Reshaping an antibody Fv against a Phyllobacterium helix-turn-helix protein

The starting design is an antibody Fv whose VH and VL loops sit across helices and adjoining loops of the target, a Cro/C1-type HTH DNA-binding domain-containing protein from Phyllobacterium sp. YR620. All structures and outcomes here are computed, and no experiment backs them.

Target: MPVKLKETKDRRVSTLYLQSWLKHRGMTSAELASRIEASTSVISKLLNGKQRYNQDLLERIAFVLDCDIPALFRDPDKPSANELIDRMSPDDRDRSMKILQTMVPKKTG

Starting design: VH: EVKLQESGGGLVQPGGSLKLSCATSGFTFRRYRMYWVRQTPEKRLEWVAYIMESGGTTYYPDTVKGRFTISRDNAKNTLYLQMSRLKSEDTAMYYCARREKFGALAYWGQGTTVTVSS VL: DIVLTQSPSSLSASLGDTITITCHASQNLGGYLSWYQQKPGNIPKLLIYKASTLYTGVPSRFSGSGSGTGFTLTISSLQPEDIATYYCQQTFTISVTFGGGTKLEIK

Structure prediction before any mutation:
């Protein structure tokens, strides 16, 4: 069964956490617009989900916000399991993976 | 102690290719964004590539876009710059540098020289 | 691209002098400007970031000021080891740029 990457009935900025990232970095939308060399209208439309974005625009935003492009599509205040695991010592990482493996439901067919 | 060491420079003819390496130690490499910056014979400083921590996002100025490719191997703590279709204006000392807060570059390697001449 | 214009392009001063080097940006940078020192034969060394914050280990006779489009590096009580070329750098935009440099010589 194919997996849909994006629903047609998305919330505003459905997969893009731009407003949350601006708050996380203490940056205004006007400052972001200036730093990525875009109009404030472009940023406003992105925040409202009304602007299509391309790779160049996302790269500029990620650069200014000091994150990578995939991070723009996650809540900056809710780090992923991978991000948490990458911060751990090797021993803690191994222990955590063992714990997580016990929690994953087994499928028997 | 933070160490950065470039290698792979040399003399190449116009249209040629080179791959530069930057070996790093003394810090958790995968946590840092990295630059390649070059210094021309006229002593001008120019960035030529930028890469985020994962290696998934890269940036280039128009002067090298499409010809240069920055990459990293986080398991080997090594940064790379693949240069293709080299021109005489690419002649420079090439540095790798670690990005700090606010875009500052506090740690630079010793550089490797690339000379493009017929 | 943001153009950074440094003045003067070269400067000769005496030991103990106080000198200033300016960096003018073609657009408002806020405070996203850094200063570097490159002594002859050496790699660039960070002096100041975010316009006025002194980097660790840099002598307090170095100071930075300015915001927006005008920035100044001030060196007081010039020492013989201050012979270098000084560069400003902006990181306000993705298209980071450096100034053309100011060569300082001491008589």
């Amino acid at each position: 069964m194919p997996v849909k990457l994006k629903e047609t009935k998305d919330r505003r900025v459905s997969t893009l956490y731009l407003q949350s990232w601006l708050k996380h970095r203490g940056m205004t939308s006007a400052e972001l617009a200036s730093r990525i060399e875009a109009s404030t209208s472009v940023i406003s439309k992105l925040l409202n989900g009304k602007q299509r974005y391309n790779q160049d625009l996302l790269e500029r935003i990620a650069f200014v916000l000091d994150c990578d492009i995939p991070a723009l599509f996650r809540d900056p205040d809710k780090p992923s399991a991978n991000e948490l695991i990458d911060r751990m010592s090797p021993d803690d990482r191994d222990r955590s993976m063992k714990i997580l493996q016990t929690m994953v439901p087994k499928k028997t067919g | 102690e933070v160490k950065l060491q470039e290698s792979g420079g040399g003399l190449v003819q116009p249209g040629g290719s080179l791959k530069l390496s930057c070996a790093t130690s003394g810090f958790t490499f995968r946590r840092y964004r990295m630059y390649w910056v070059r210094q021309t014979p006229e002593k001008r400083l120019e960035w030529v590539a930028y890469i985020m921590e994962s290696g998934g996002t890269t940036y280039y100025p128009d002067t090298v876009k499409g010809r240069f490719t920055i990459s990293r191997d986080n398991a080997k703590n090594t940064l790379y710059l693949q240069m293709s279709r080299l021109k005489s204006e690419d002649t420079a000392m090439y540095y790798c540098a670690r990005r700090e807060k606010f875009g500052a570059l506090a740690y630079w390697g010793q550089g490797t020289t690339v000379t493009v001449s017929s | 691209d943001i153009v950074l214009t440094q003045s003067p392009s070269s400067l000769s001063a005496s030991l103990g002098d106080t000198i200033t080097i300016t960096c003018h940006a073609s657009q408002n940078l806020g405070g996203y400007l850094s200063w570097y020192q490159q002594k002859p034969g050496n790699i660039p060394k960070l002096l100041i970031y975010k316009a006025s914050t002194l980097y660790t280990g840099v002598p307090s006779r170095f100071s930075g000021s300015g915001s927006g489009t005008g920035f100044t590096l001030t060196i007081s009580s010039l020492q013989p080891e201050d012979i270098a070329t000084y560069y400003c750098q902006q990181t306000f935009t993705i298209s980071v740029t450096f100034g053309g440099g100011t060569k300082l010589e001491i008589k």

Numbering is sequential along each chain. Binder residues are marked VH or VL, and unmarked residues are the target's.

VH Arg33 and VH Arg99 form salt bridges with Asp66, VH Tyr50 rests on Phe63, and VH Tyr59 hydrogen-bonds to the Arg60 backbone. VL Tyr32 and VL residues 91 to 93 gather around Arg35, while VL Ile94 lies against Arg60 and Phe63. This design is the first lead.

VL Phe92 lies against Ser34 and Arg35, and VL Ser95 has no lasting contact. Is complex formation favoured or disfavoured by VL F92Y with VL S95R?

Result: Favoured, in the prediction, and both changes carry forward. The tyrosine adds a hydrogen bond to Ser34, and the arginine just reaches acidic Glu37. Either could help.

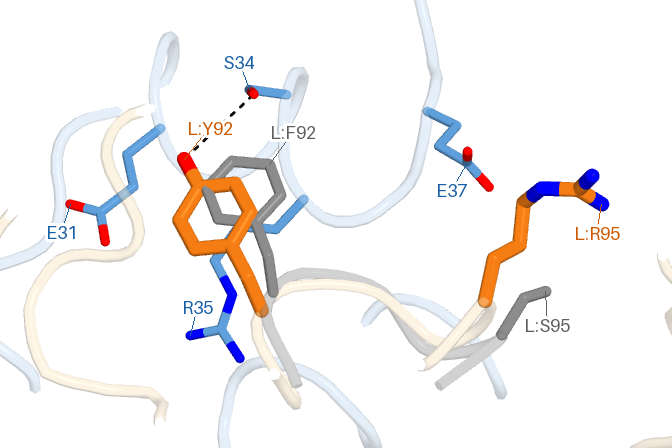
VL F92Y and S95R near target Ser34, Arg35 and Glu37, with old side chains gray, new ones orange and target residues blue. In every panel, a dashed line is a polar contact in that particular model; the text follows the consensus of the predictions, so the two can differ.

VH Glu53 has no stable contact, and VL Thr91 grazes Arg35 and Phe63. What do VH E53Q and VL T91S do to affinity?

Result: They raise predicted affinity greatly, making this the current lead. The serine hydrogen-bonds to Arg35 through its backbone, and VH Arg33 gains a salt bridge with Glu59. The glutamine sits near Glu59 and Asp68, where shedding a negative charge may ease repulsion.

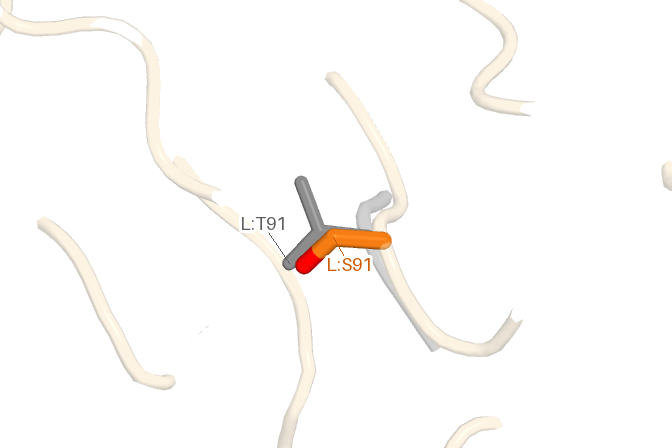
VL T91S, with no target residue near enough to be drawn.

VH Met52 packs against Glu59 and Ile69, and VH Lys101 against Asp66. Does a design with VH M52N and VH K101E retain less affinity than the current lead?

Result: No, predicted affinity is about the same, so the lead stays. The asparagine trades Ile69 for a hydrogen bond to Glu59, and the glutamate still lies against Asp66. Gains and losses may cancel.

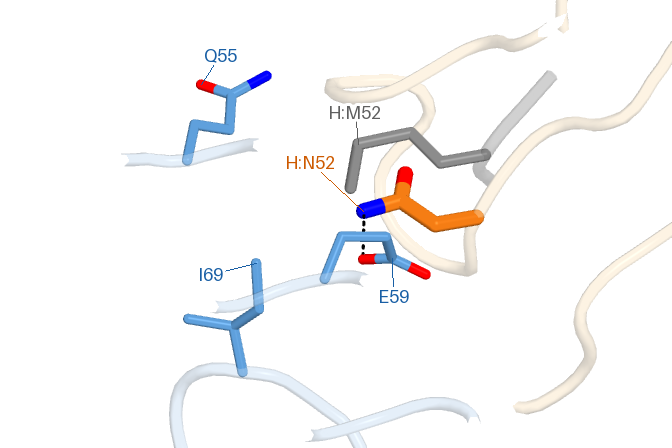
VH M52N with target Gln55, Glu59 and Ile69.

VH Tyr35 brushes Phe63, VH Lys101 meets Asp66, and VL Thr93 lies on Arg35 and Glu37. Would VH Y35F, VH K101E and VL T93I make a stronger or weaker binder?

Result: Much weaker, as modelled. The isoleucine keeps the threonine's contacts, but the other two positions draw away from the target. VH Arg33 and VH Tyr50 both lose their bonds to Glu59, which may explain the drop.

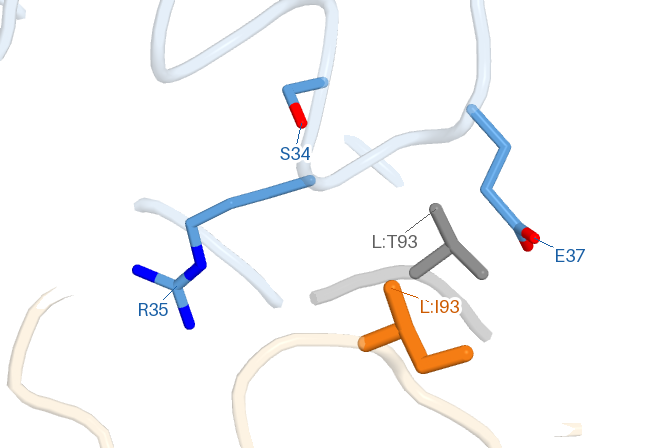
VL T93I with target Ser34, Arg35 and Glu37.

VH Arg99 pairs with Asp66 and holds Phe63, while VL Thr93 touches Arg35 and Glu37. How does binding shift, if at all, with VH R99E and VL T93I?

Result: Predicted binding hardly shifts, and the lead stands. The glutamate puts a like charge beside Asp66, but VH Phe102 now packs there and VH Tyr50 settles against Glu59, perhaps compensating.

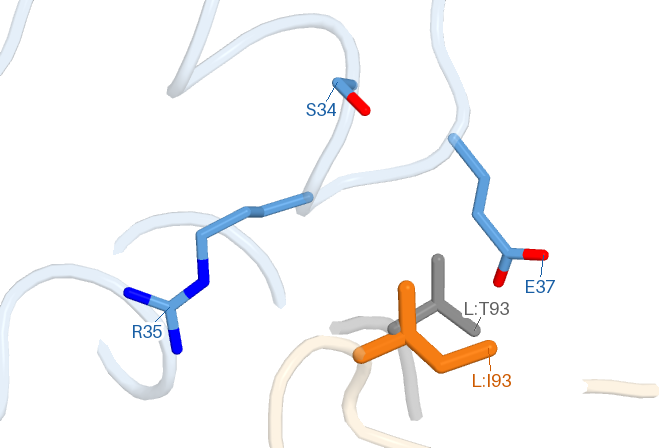
VL T93I beside target Ser34, Arg35 and Glu37.

VH Lys101 rests on Asp66, whereas VL Gly31 and VL Val96 have no regular partner. Do VH K101E, VL G31N and VL V96I favour or disfavour the complex?

Result: They strongly disfavour it in the model. The new VL residues touch nothing consistently, the glutamate only skims Asp66, and the same two Glu59 bonds vanish. Charge repulsion alone is an incomplete explanation, since VH K101E was tolerated alongside VH M52N.

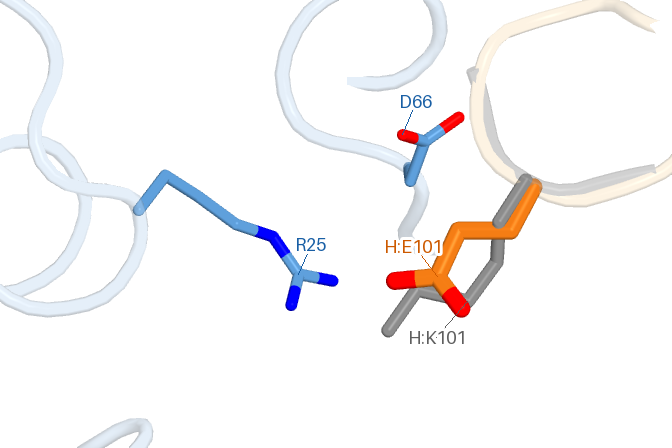
VH K101E near target Arg25 and Asp66, with the old binder laid onto the new pose.

VH Arg33 engages Glu59, Phe63 and the Cys67 backbone, and VL Tyr92 holds Ser34 and Arg35. What happens to affinity with VH R33F and VL Y92R?

Result: Predicted affinity falls sharply. The phenylalanine keeps only Phe63, and the new arginine loses Ser34. Both changes remove polar bonds, so either may be responsible.

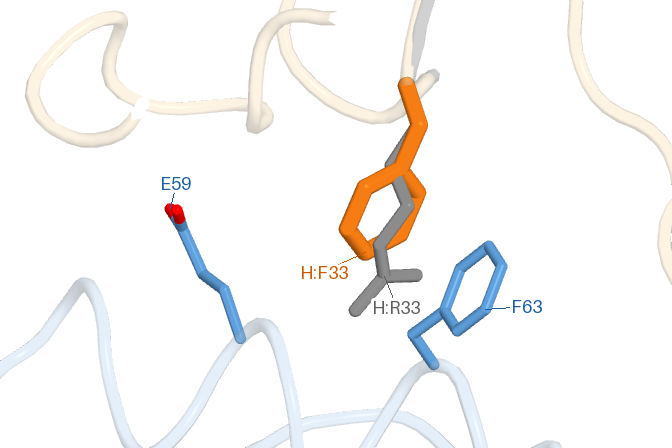
VH R33F near target Glu59 and Phe63, with the old binder overlaid on the new pose.

VH Tyr35 lightly touches Phe63, and VH Met52 reaches Glu59 and Ile69. Does the design with VH Y35F and VH M52L retain less affinity?

Result: Yes, far less is predicted. The phenylalanine packs against Phe63, the leucine misses Ile69, and VH Arg31 nears the like-charged Arg93. These contacts hardly explain so large a loss, though both designs with VH Y35F fare badly.

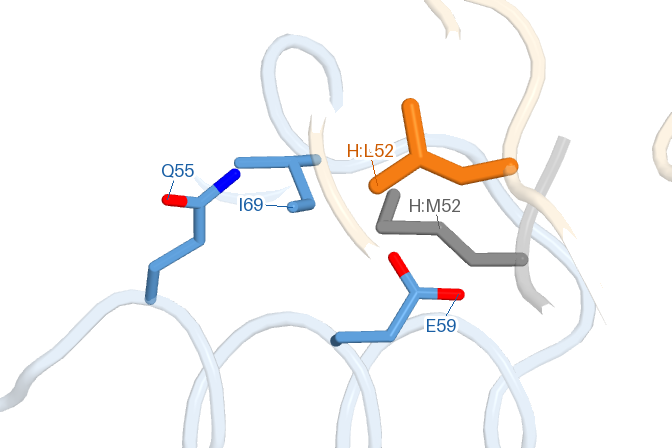
VH M52L with target Gln55, Glu59 and Ile69.

VH Tyr50 hydrogen-bonds to Glu59 and covers Phe63, and VL Tyr32 both bonds to and lies along Arg35. Would VH Y50W with VL Y32D bind more strongly or more weakly?

Result: Far more weakly, by prediction. The aspartate makes a salt bridge with Arg35, but the pose moves and the tryptophan keeps only Phe63. The new charge pair apparently cannot offset the disruption around Glu59.

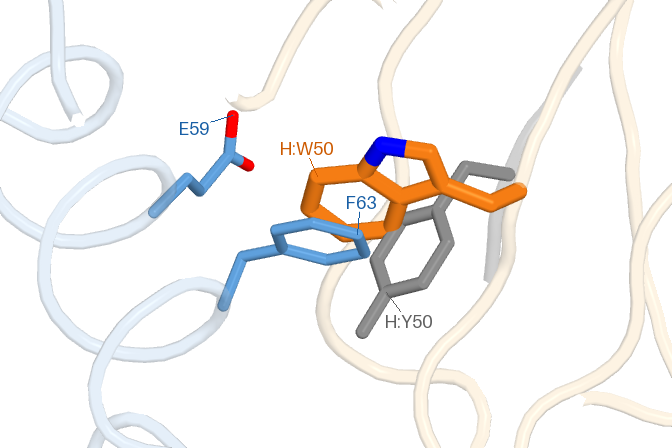
VH Y50W near target Glu59 and Phe63, with the old binder superimposed on the new pose.

VH Tyr50 spans Glu59 and Phe63, VH Tyr59 meets Asp56 and Arg60, and VL Tyr92 meets Ser34 and Arg35. How does binding shift with VH Y50T, VH Y59K and VL Y92S?

Result: Predicted binding shifts steeply downward. The pose changes, and the small side chains make only glancing contact. The lysine pairs with Glu37 but approaches positive Arg60. Losing these aromatic rings together probably removes too much packing.

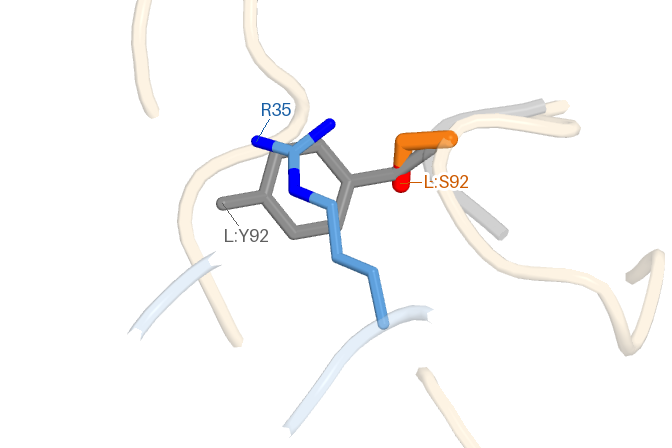
VL Y92S near target Arg35, with the old binder laid onto the new pose.

VH Tyr50 bonds to Glu59, the VH Phe102 backbone to Asp66, and VL Tyr32 to Arg35. Is the complex favoured or disfavoured by VH Y50W, VH F102W and VL Y32L?

Result: Heavily disfavoured, as computed. All these hydrogen bonds disappear, and the leucine scarcely reaches Arg35. Hydrophobic bulk seems a poor substitute against these charged partners.

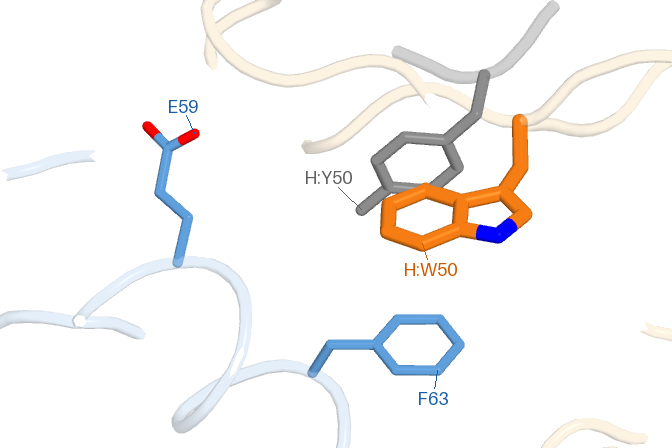
VH Y50W with target Glu59 and Phe63.

The VH Gly56 backbone bonds to Gln55, and VL Arg95 is just within reach of Glu37. What do VH G56S and VL R95L do to affinity?

Result: They lower predicted affinity considerably. The serine still bonds to Gln55, but the leucine finds no partner, and VL Thr93 and VL Ile94 slip off Arg35 and Arg60, respectively. The lost positive charge may have steadied this loop against the target.

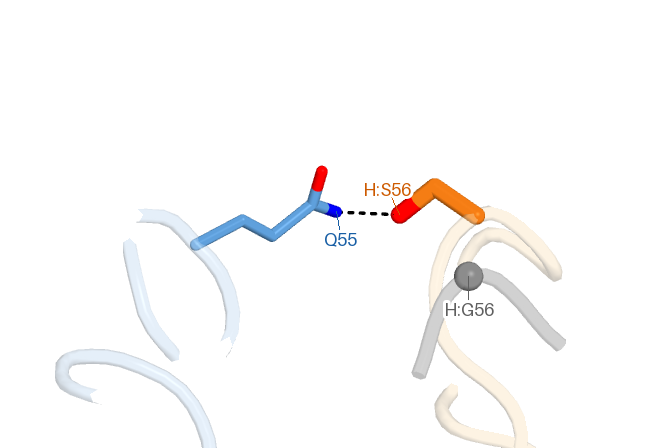
VH G56S with target Gln55.

VH Met52 touches Glu59 and Ile69, VH Arg99 holds Phe63 and Asp66, and VL Thr93 meets Arg35 and Glu37. Does combining VH M52N, VH R99E and VL T93I leave less affinity?

Result: No, the model gives it more, and this becomes the current lead. The asparagine hydrogen-bonds to Glu59, and VH Phe102 packs against Asp66 despite the nearby glutamate. The other two changes were neutral as a pair, so the asparagine appears to supply the gain in this setting.

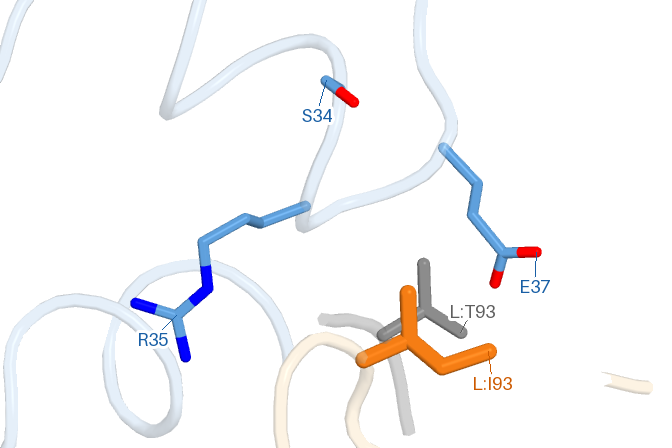
VL T93I alongside target Ser34, Arg35 and Glu37.

VH Gly56 now only brushes Gln55, while VH Tyr59 bonds to Asp56 and packs against it and Glu59. Would VH G56T with VH Y59H make a stronger or weaker binder?

Result: Neither; predicted strength is comparable, and the lead is kept. The threonine bonds to Gln55, possibly offsetting the packing lost by the histidine, which still bonds to Asp56.

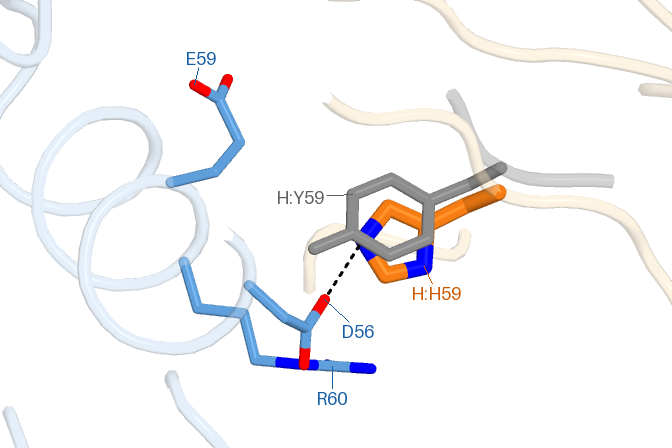
VH Y59H with target Asp56, Glu59 and Arg60.

VH Asn52 bonds to Glu59, VL Ile94 lies on Arg60 and Phe63, and VL Arg95 forms a salt bridge with Glu37. Which way, if any, does binding move with VH N52H, VL I94Y and VL R95Y?

Result: Far downward, in the prediction. VL Tyr94 bonds to Arg60, but the pose moves, the histidine ends up by Cys67 and Asp68, and salt bridges to Glu37, Glu59 and Asp86 break. The new rings may not fit the earlier arrangement.

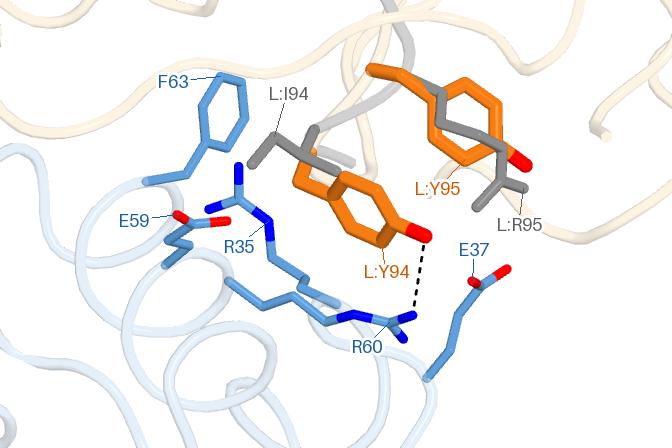
VL I94Y and R95Y with target Arg35, Glu37, Glu59, Arg60 and Phe63.

VH Arg31 forms a salt bridge with Asp86, and the VL Ser91 backbone bonds to Arg35. Do VH R31Y and VL S91N favour or disfavour the complex?

Result: They disfavour it, as modelled. The asparagine keeps the Arg35 bond, the tyrosine bonds to the Asp86 and Arg87 backbones, and VH Arg30 takes over the salt bridge. VH Phe102 loses its bond to Asp66, a possible cause.

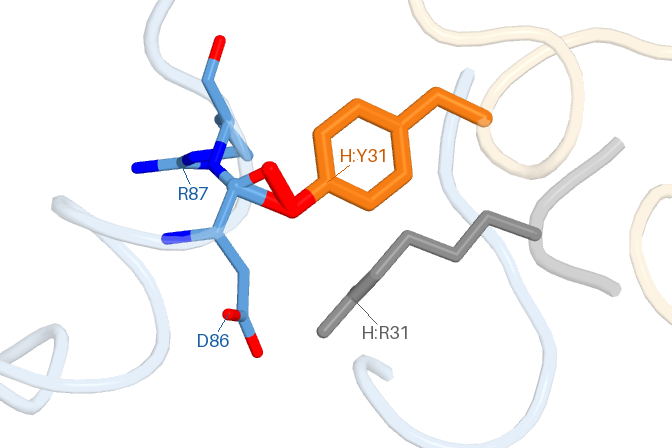
VH R31Y with target Asp86 and Arg87.

The best design overall carries VH M52N, E53Q and R99E with VL T91S, F92Y, T93I and S95R. Its interface is confidently modelled, and its predicted binding is far better than the starting design's.

Final design: VH: EVKLQESGGGLVQPGGSLKLSCATSGFTFRRYRMYWVRQTPEKRLEWVAYINQSGGTTYYPDTVKGRFTISRDNAKNTLYLQMSRLKSEDTAMYYCAREEKFGALAYWGQGTTVTVSS VL: DIVLTQSPSSLSASLGDTITITCHASQNLGGYLSWYQQKPGNIPKLLIYKASTLYTGVPSRFSGSGSGTGFTLTISSLQPEDIATYYCQQSYIIRVTFGGGTKLEIK

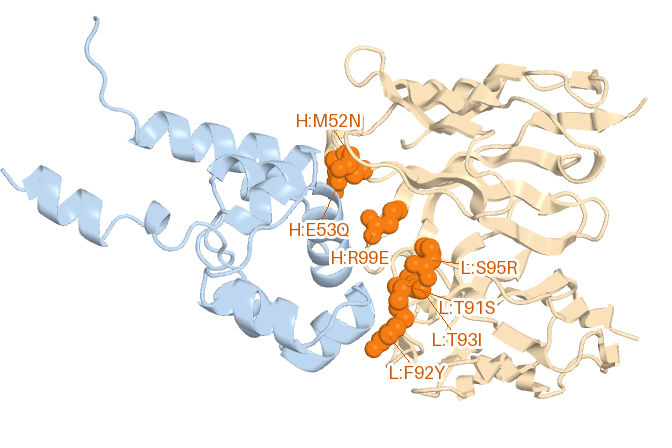
The whole final complex, with the target pale blue, the binder pale orange and side chains that differ from the start as orange spheres.

The predictions favour a binder that surrounds Glu59 with hydrogen-bond donors and positive charge: VH Arg33, VH Tyr50 and VH Asn52, with neutral glutamine nearby at VH 53. Phe63 suits packing from VH Tyr50 and VL Ile94, and Asp56 takes a hydrogen bond from tyrosine or histidine at VH 59. Around Ser34 and Arg35, the predictions favour tyrosines at VL 32 and 92 and a small serine at VL 91. Arginines at VL 95 and VH 31 complement Glu37 and Asp86, while a salt bridge to Asp66 appears dispensable.

They argue against replacing the contact tyrosines at VH 50, VL 32 and VL 92, removing the VH Tyr35 hydroxyl, or giving up VL Arg95, although these changes were only made alongside others. Above all, the predictions favour keeping the bonds to Glu59, whose loss accompanies most of the largest drops.